# A helical minibinder against a Paracoccaceae porin family protein

The binder covers a largely hydrophobic face of a β-sheet in the target, a porin family protein from Paracoccaceae. Aromatic and aliphatic side chains surround a low patch of glycine and alanine, with aspartates toward one edge.

Target sequence: MKKALLAGAFVLAAGAAHAGDWTGGYVGAGLGYGVVDVSNNVPGGEDYMFGLHGGYRYDFGDWVVGGELEYDWSDIDVANNTVTLDNVSRLKLNLGYDFGPGMSYLIVGAAEAYTSGLGDDSGYLYGIGAAYQVTEQWIVSGEVLQHDFDDFNASGLDVEATTVNFRASFRF

The starting design has 72 residues and lays two helices across this face.

Starting sequence: QRRIQILLEEALRIVIEILEPRRERLERRLEEVPPGDEGEREELEEKLRAYRGGIAFFKEILRELEEERRRQ

Backbone model:
Amino acid sequence: MKKALLAGAFVLAAGAAHAGDWTGGYVGAGLGYGVVDVSNNVPGGEDYMFGLHGGYRYDFGDWVVGGELEYDWSDIDVANNTVTLDNVSRLKLNLGYDFGPGMSYLIVGAAEAYTSGLGDDSGYLYGIGAAYQVTEQWIVSGEVLQHDFDDFNASGLDVEATTVNFRASFRF
Amino acid sequence: QRRIQILLEEALRIVIEILEPRRERLERRLEEVPPGDEGEREELEEKLRAYRGGIAFFKEILRELEEERRRQ
Repeated sequence: MKKALLAGAFVLAAGAAHAGDWTGGYVGAGLGYGVVDVSNNVPGGEDYMFGLHGGYRYDFGDWVVGGELEYDWSDIDVANNTVTLDNVSRLKLNLGYDFGPGMSYLIVGAAEAYTSGLGDDSGYLYGIGAAYQVTEQWIVSGEVLQHDFDDFNASGLDVEATTVNFRASFRF
Repeated sequence: QRRIQILLEEALRIVIEILEPRRERLERRLEEVPPGDEGEREELEEKLRAYRGGIAFFKEILRELEEERRRQ
């Protein structure tokens, strides 16, 4: 009989009692700064982005996996103010390492960019993040994300977005 | 532990400081929407609600962190 399976189940049950167990759901808000680059010498842009997020993490003891949905508002103007990035939605998958009150993680996922002037299109995202449990209920985190949108809405233009985000979450 | 919490409180203050003028700008933009432009009005109202909610959220976590530090 493998004791690892029983230990896994007990870690699940005991995780809510210890700081550093990251298992659970969470919701929150964040402030980011986005830099958008466009191909073919089309001018990009940059500005702050504000967003809301929610997700769930499962902590296996050392390793943490998670999923998250995020929605940002922005006013990033590109192409000489003819296109505005109004919103971004993100679906994220996280793989992290539990350091107790902190964790570090890799991020991959998909994004939808919503623009005025060039329409809406989907892309891929990836990046890194770190989170810290400030209290039993409050988490702060930081993320750096790269987003790639190839041939945006069949325009022949490639769009890249880099974001740096500071976030706070309430865990439940 | 204490130094990390103080730095996080300061980061939260900076976030609020960045968001408040943007909320104020959204309020002014909403006042300038012409009568009959319901699409733009609804879009700005949604965005303003989101900013107000997020600022309140950051203020609440800051308040709770400050309170917890004082009890220590």

All structures and binding effects described here come from computation, not from experiment. Each candidate is made from, and compared with, the best design so far, called the reference. Changes are always in the binder, and the residues named as their contacts belong to the target.

## V15Q/E46K

Val15, in the binder's first helix, packs against the target's Leu31 and Phe166, while Glu46, in the second helix, only grazes Trp73. Predicted affinity decreases sharply, and the candidate has no reliable placement on the target. A polar amide between hydrophobic side chains is the likelier cause, although the charge reversal at position 46 may contribute.

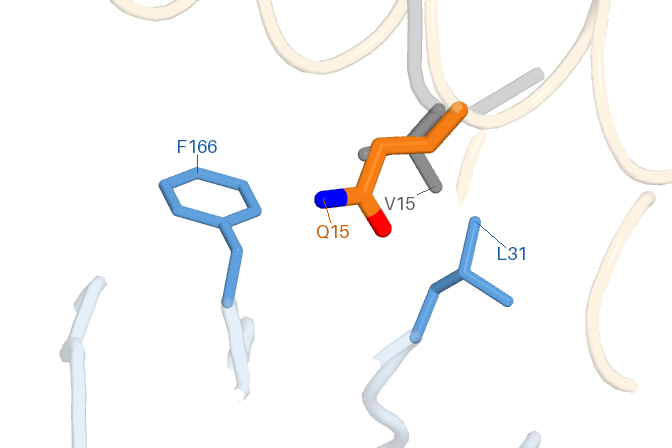
V15Q beside the target's Leu31 and Phe166, with the old side chain in gray, the new one in orange and target residues in blue. Here and below, any dashes link polar atoms that lie close in one sampled model; some don't hold up in repeat predictions, and the text doesn't count them.

## Q1N/R22E

The binder's terminal Gln1 brushes Tyr132. Arg22, in the first helix, forms a salt bridge with Asp47 and lies against Tyr48. This candidate scores far below the reference, with its binding mode unresolved. Glutamate would turn the attraction to Asp47 into repulsion, which probably matters more than the shorter terminal residue.

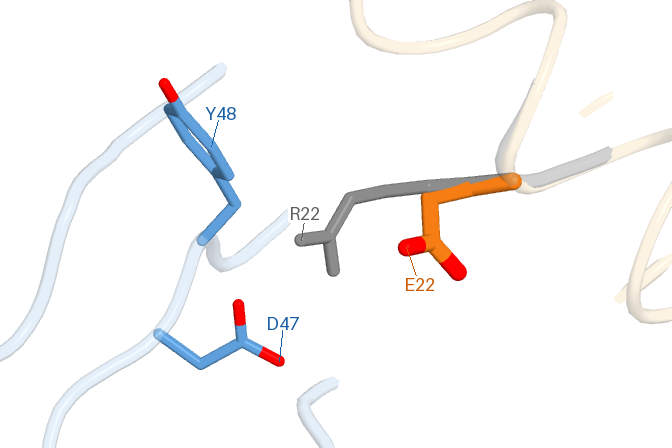
R22E laid onto the reference pose, with the target's Asp47 and Tyr48.

## F58H

Phe58, in the second helix, covers the target's Ala29, Gly30 and Ala168. The predicted effect is strongly negative, and no dependable complex emerges. These small residues seem to form a nonpolar floor for the phenyl ring. Histidine is smaller and would bury polar nitrogens with no obvious hydrogen-bond partner.

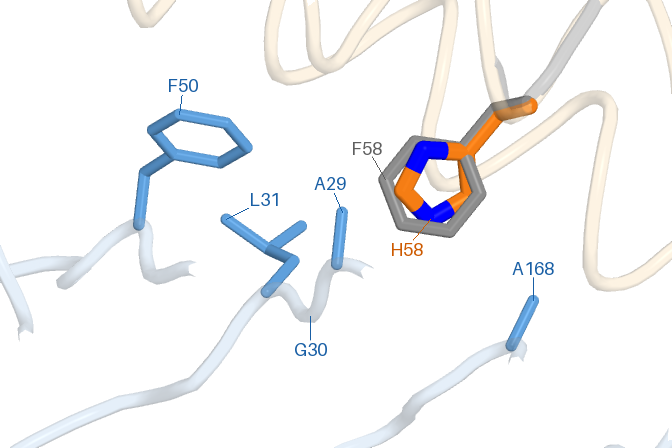
F58H superposed on the reference pose, near the target's Ala29, Gly30, Leu31, Phe50 and Ala168.

## L19V/E64D

Leu19, in the first helix, contacts Leu31 and Phe50. Glu64, late in the second helix, rests on Trp138 and hydrogen-bonds to it. The pair is predicted to impair binding severely, leaving the pose uncertain. Both side chains become shorter, and aspartate may fail to reach Trp138, but this candidate cannot separate the two effects.

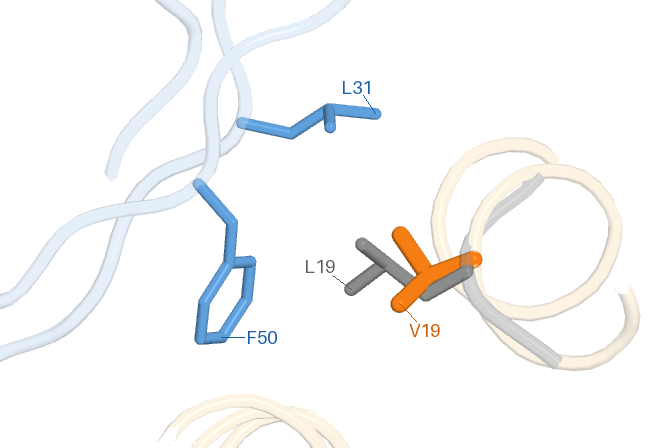
L19V with the target's Leu31 and Phe50.

## K47L

Lys47, in the second helix, lies along Trp73, hydrogen-bonds to the backbone of Ser74 and pairs with Asp75. The result is a large predicted loss, without a credible docked structure. Leucine could still pack on a tryptophan, but it cannot replace the amino group, so the missing polar interactions are a plausible cause.

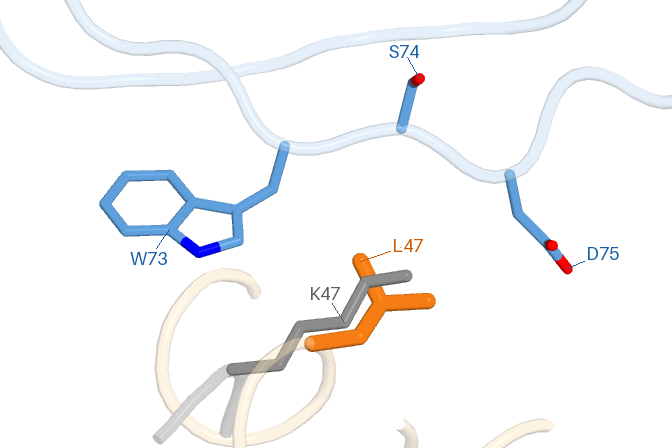
K47L with the target's Trp73, Ser74 and Asp75.

## Q1K/E64P

Gln1 has only its glancing contact with Tyr132, whereas Glu64 both packs and hydrogen-bonds at Trp138. Predicted affinity decreases steeply, and the binder's position becomes unclear. Proline is the stronger suspect, since it removes the hydrogen-bonding side chain and tends to break a helix.

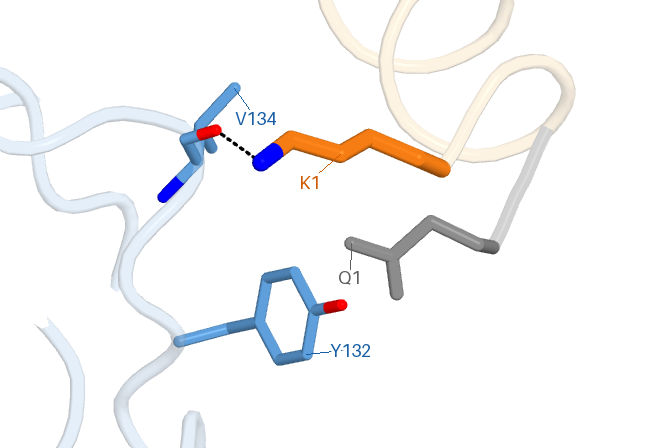
Q1K near the target's Tyr132 and Val134.

## F57M

Phe57, in the second helix, spreads over Gly28, Ala29, Trp138, Ala168, Ser169 and Phe170. The candidate scores above the reference and replaces it.

Met57 keeps only Gly28, Trp138 and Ser169, but other binder residues gain partners: Ala50 reaches Leu52, Phe58 reaches Phe166 and Ile61 reaches Val134. Glu64 stops packing on Trp138 while keeping its hydrogen bond. A flexible, unbranched side chain may let the whole helix settle more closely than the rigid ring does.

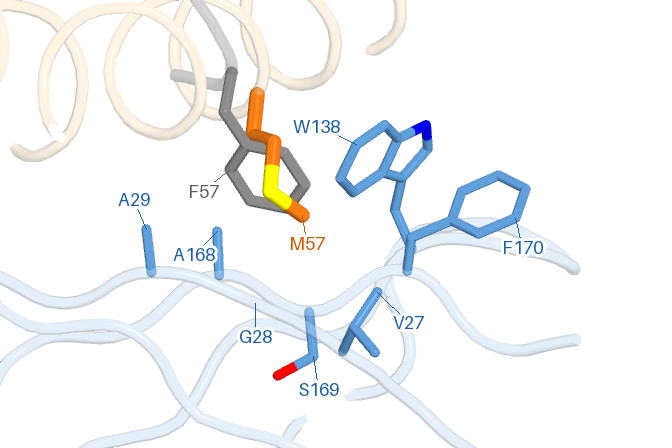
F57M among the target's Val27, Gly28, Ala29, Trp138, Ala168, Ser169 and Phe170.

## V15I/E64K

In the new reference, Val15 still sits against Leu31 and Phe166, and Glu64 accepts a hydrogen bond from Trp138. These changes bring a large predicted loss and no trustworthy pose. Lysine cannot accept that bond, and isoleucine's extra carbon may crowd a snug site. Either could be responsible.

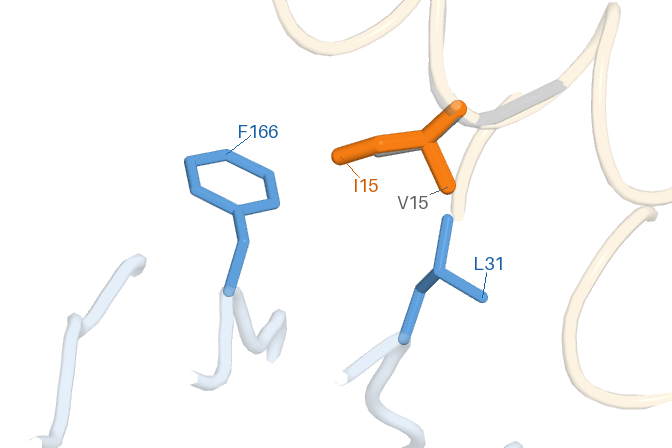
V15I laid onto the reference pose, with the target's Leu31 and Phe166.

## A11V/V15A

Ala11 and Val15 lie a turn apart in the first helix. Both touch Phe166, and Val15 also meets Leu31. Predicted affinity decreases, so the reference stays.

Val11 maintains the Phe166 contact, but Ala15 loses it and hardly reaches Leu31. The added bulk at position 11 apparently does not make up for the gap at position 15.

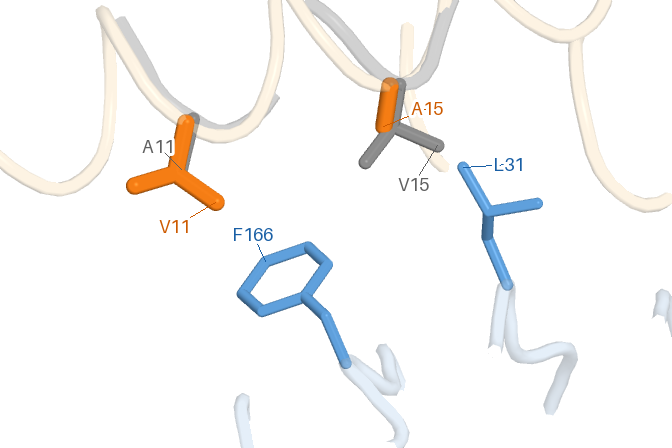
A11V and V15A with the target's Leu31 and Phe166.

## R22Y/E64M

Arg22 provides the salt bridge to Asp47 and packs on Tyr48, while Glu64 provides the hydrogen bond to Trp138. The candidate scores far below the reference and cannot be placed with confidence. Both new side chains could pack on aromatic rings, but the charge pair and the carboxylate acceptor disappear together, which may explain the loss.

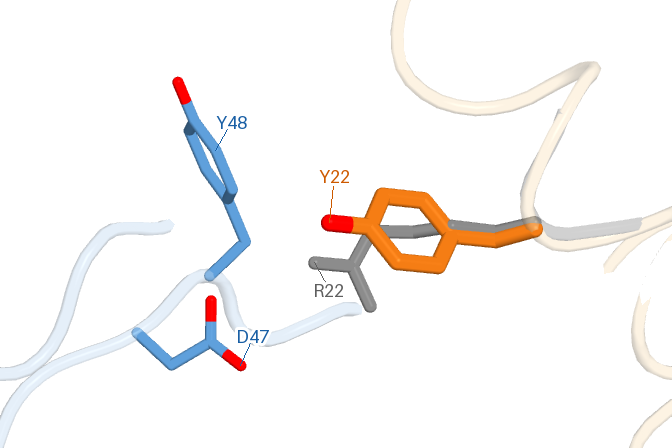
R22Y superposed on the reference pose, with the target's Asp47 and Tyr48.

## L8I/A11K

In the first helix, Leu8 now contacts Tyr132 and Val140, and Ala11 contacts Phe166. The pair is predicted to improve binding and is carried forward with Met57.

Ile8 keeps leucine's partners and adds Val134, while Lys11 packs on Phe166. Isoleucine's branching may fit the valines better, and lysine can lay its hydrocarbon stem on a ring while its charge stays exposed. Neither change is tested alone, so the gain belongs to the pair.

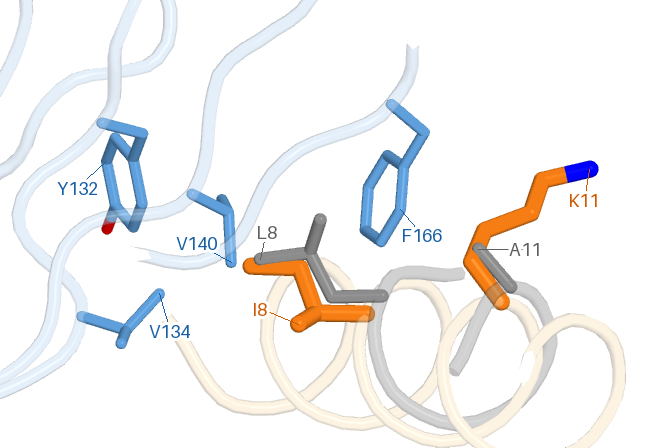
L8I and A11K with the target's Tyr132, Val134, Val140 and Phe166.

## A50L/Y51R

In the second helix, Ala50 fits against Leu52 and Trp73, and Tyr51 packs on Phe50. The predicted effect is strongly negative, with no well-defined binding mode. Leucine may be too large for alanine's space, and arginine trades an aromatic contact for a charge on a hydrophobic surface.

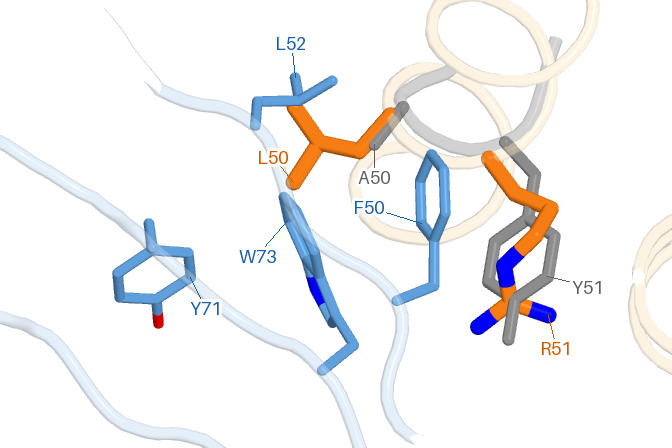
A50L and Y51R laid onto the reference pose, with the target's Phe50, Leu52, Tyr71 and Trp73.

## A50E

Here the binder's Ala50, next to Leu52 and Trp73, changes alone. Predicted affinity decreases greatly, and the pose is again unreliable. Glutamate adds both bulk and charge at a nonpolar contact. Together with the candidate carrying A50L, this suggests that the position has little spare room.

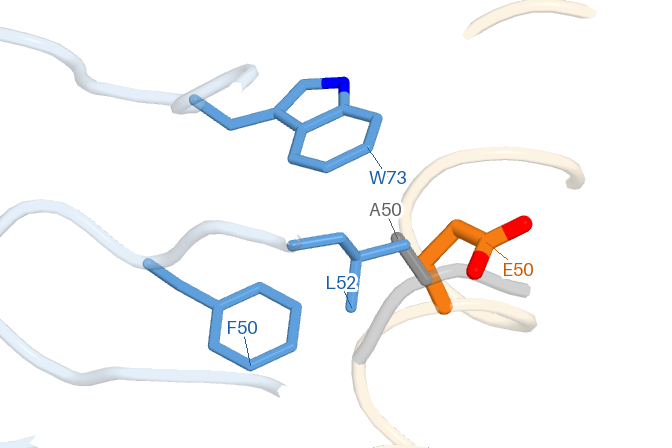
A50E with the target's Phe50, Leu52 and Trp73.

## V15Y/M57L

Val15 contacts Leu31 and Phe166, and Met57 lies against Gly28 and Trp138. The combination is predicted to impair binding heavily and yields no convincing complex. Tyrosine probably overfills the valine site, and branched leucine may adapt less well than methionine, but their contributions cannot be told apart.

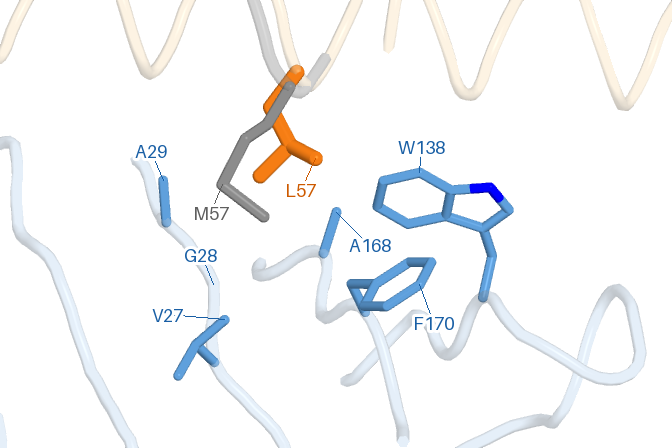
M57L among the target's Val27, Gly28, Ala29, Trp138, Ala168 and Phe170.

## R22E/I61P

Arg22 engages Asp47 and Tyr48, while Ile61, in the second helix, packs on Val134, Trp138 and Ala168. A large predicted loss follows, with the binder's placement in doubt. Each change has a plausible cost: glutamate faces a like charge, and proline disrupts a helix where it meets the target.

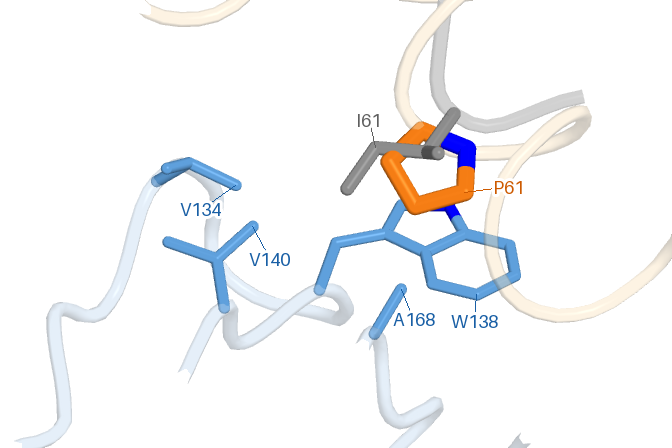
I61P superposed on the reference pose, with the target's Val134, Trp138, Val140 and Ala168.

## R23K

Arg23, in the first helix, makes no consistent contact with the target. Predicted affinity is essentially unchanged, and the reference keeps arginine. Lys23 also stays clear of the target, so the exchange preserves the charge and leaves the interface alone.

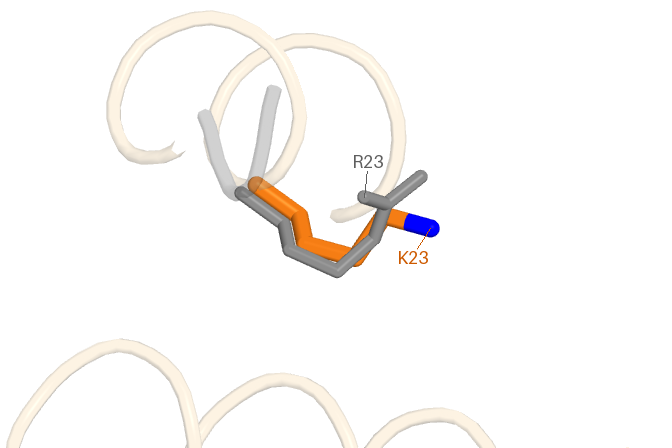
R23K, with no target residue close enough to be drawn.

## L19V/I61L

Leu19 packs on Leu31 and Phe50, and Ile61 on Val134, Trp138 and Ala168. Predicted affinity increases, and both changes enter the reference.

Val19 retains leucine's partners, while Leu61 keeps only Trp138. Elsewhere in the binder, Met57 gains Val27, and Phe58 gains Phe50 and Arg167. The pair may let the helices seat more closely, though neither change can be credited alone. Valine's acceptability here also points toward E64D as the cause of the earlier L19V/E64D loss, although the surrounding sequence differs.

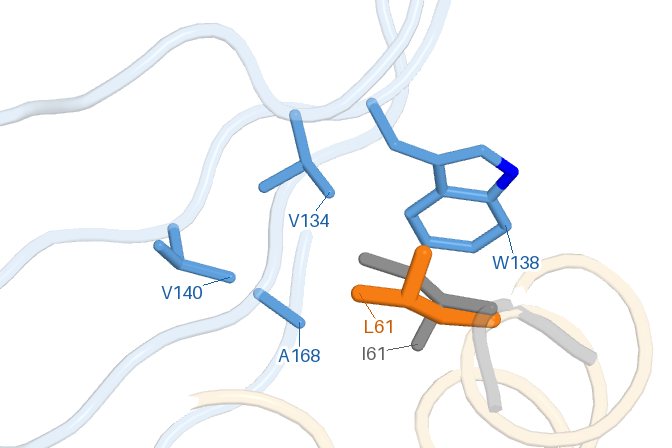
I61L with the target's Val134, Trp138, Val140 and Ala168.

## K47W/E60V

In the second helix, Lys47 packs on Trp73 and forms a salt bridge with Asp75, while Glu60 rests on Trp138. This candidate scores below the reference and is not kept.

Trp47 touches Trp73, Ser74 and Asp75, and Val60 still contacts Trp138. The binder's Arg29 picks up a salt bridge to Asp75. As with K47L, nonpolar packing seems an incomplete substitute for lysine's charge, although E60V may share the cost.

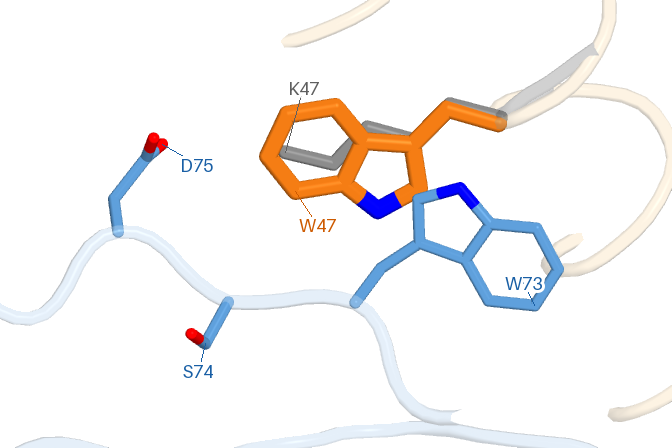
K47W with the target's Trp73, Ser74 and Asp75.

## The final design

The best design overall carries L8I/A11K/L19V/F57M/I61L. It scores far above the starting design in predicted binding, and its modelled interface is confident.

Final sequence: QRRIQILIEEKLRIVIEIVEPRRERLERRLEEVPPGDEGEREELEEKLRAYRGGIAMFKELLRELEEERRRQ

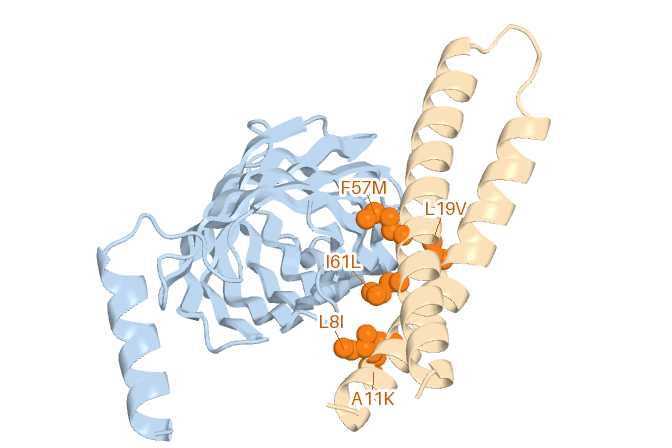
The final complex, with the target in pale blue, the binder in pale orange and side chains that differ from the start as orange spheres.

## What this target wants from a binder

The predictions favor a closely fitted hydrophobic core. On the first helix, binder positions 4 and 8 cover the area around the target's Tyr132, and positions 11, 12, 15, 18 and 19 cover Phe166, Leu31, Tyr48 and Phe50. Aliphatic side chains suit this stretch, including lysine's stem at 11. Valine is the preferred residue at 15, although every alternative comes with a second change.

On the second helix, the predictions favor phenylalanine at 58 over the glycine and alanine floor, flexible methionine at 57 and small alanine at 50. Tyr51 covers the target's Phe50, and Leu61, favored together with Val19, lies against Trp138.

Around the core, the favored designs keep positive charges at binder positions 22 and 47, facing the target's Asp47 and Asp75, and glutamate at 64, hydrogen-bonded to Trp138. The evidence for positions 22 and 64 comes only from paired changes.

The predictions argue against polar groups at 15, 50 or 58, extra bulk at 15 or 50, an acid facing Asp47, loss of the charge at 47, and proline in the contacting helices. The predicted gains come largely with modest reshaping of nonpolar contacts while the salt bridges stay in place.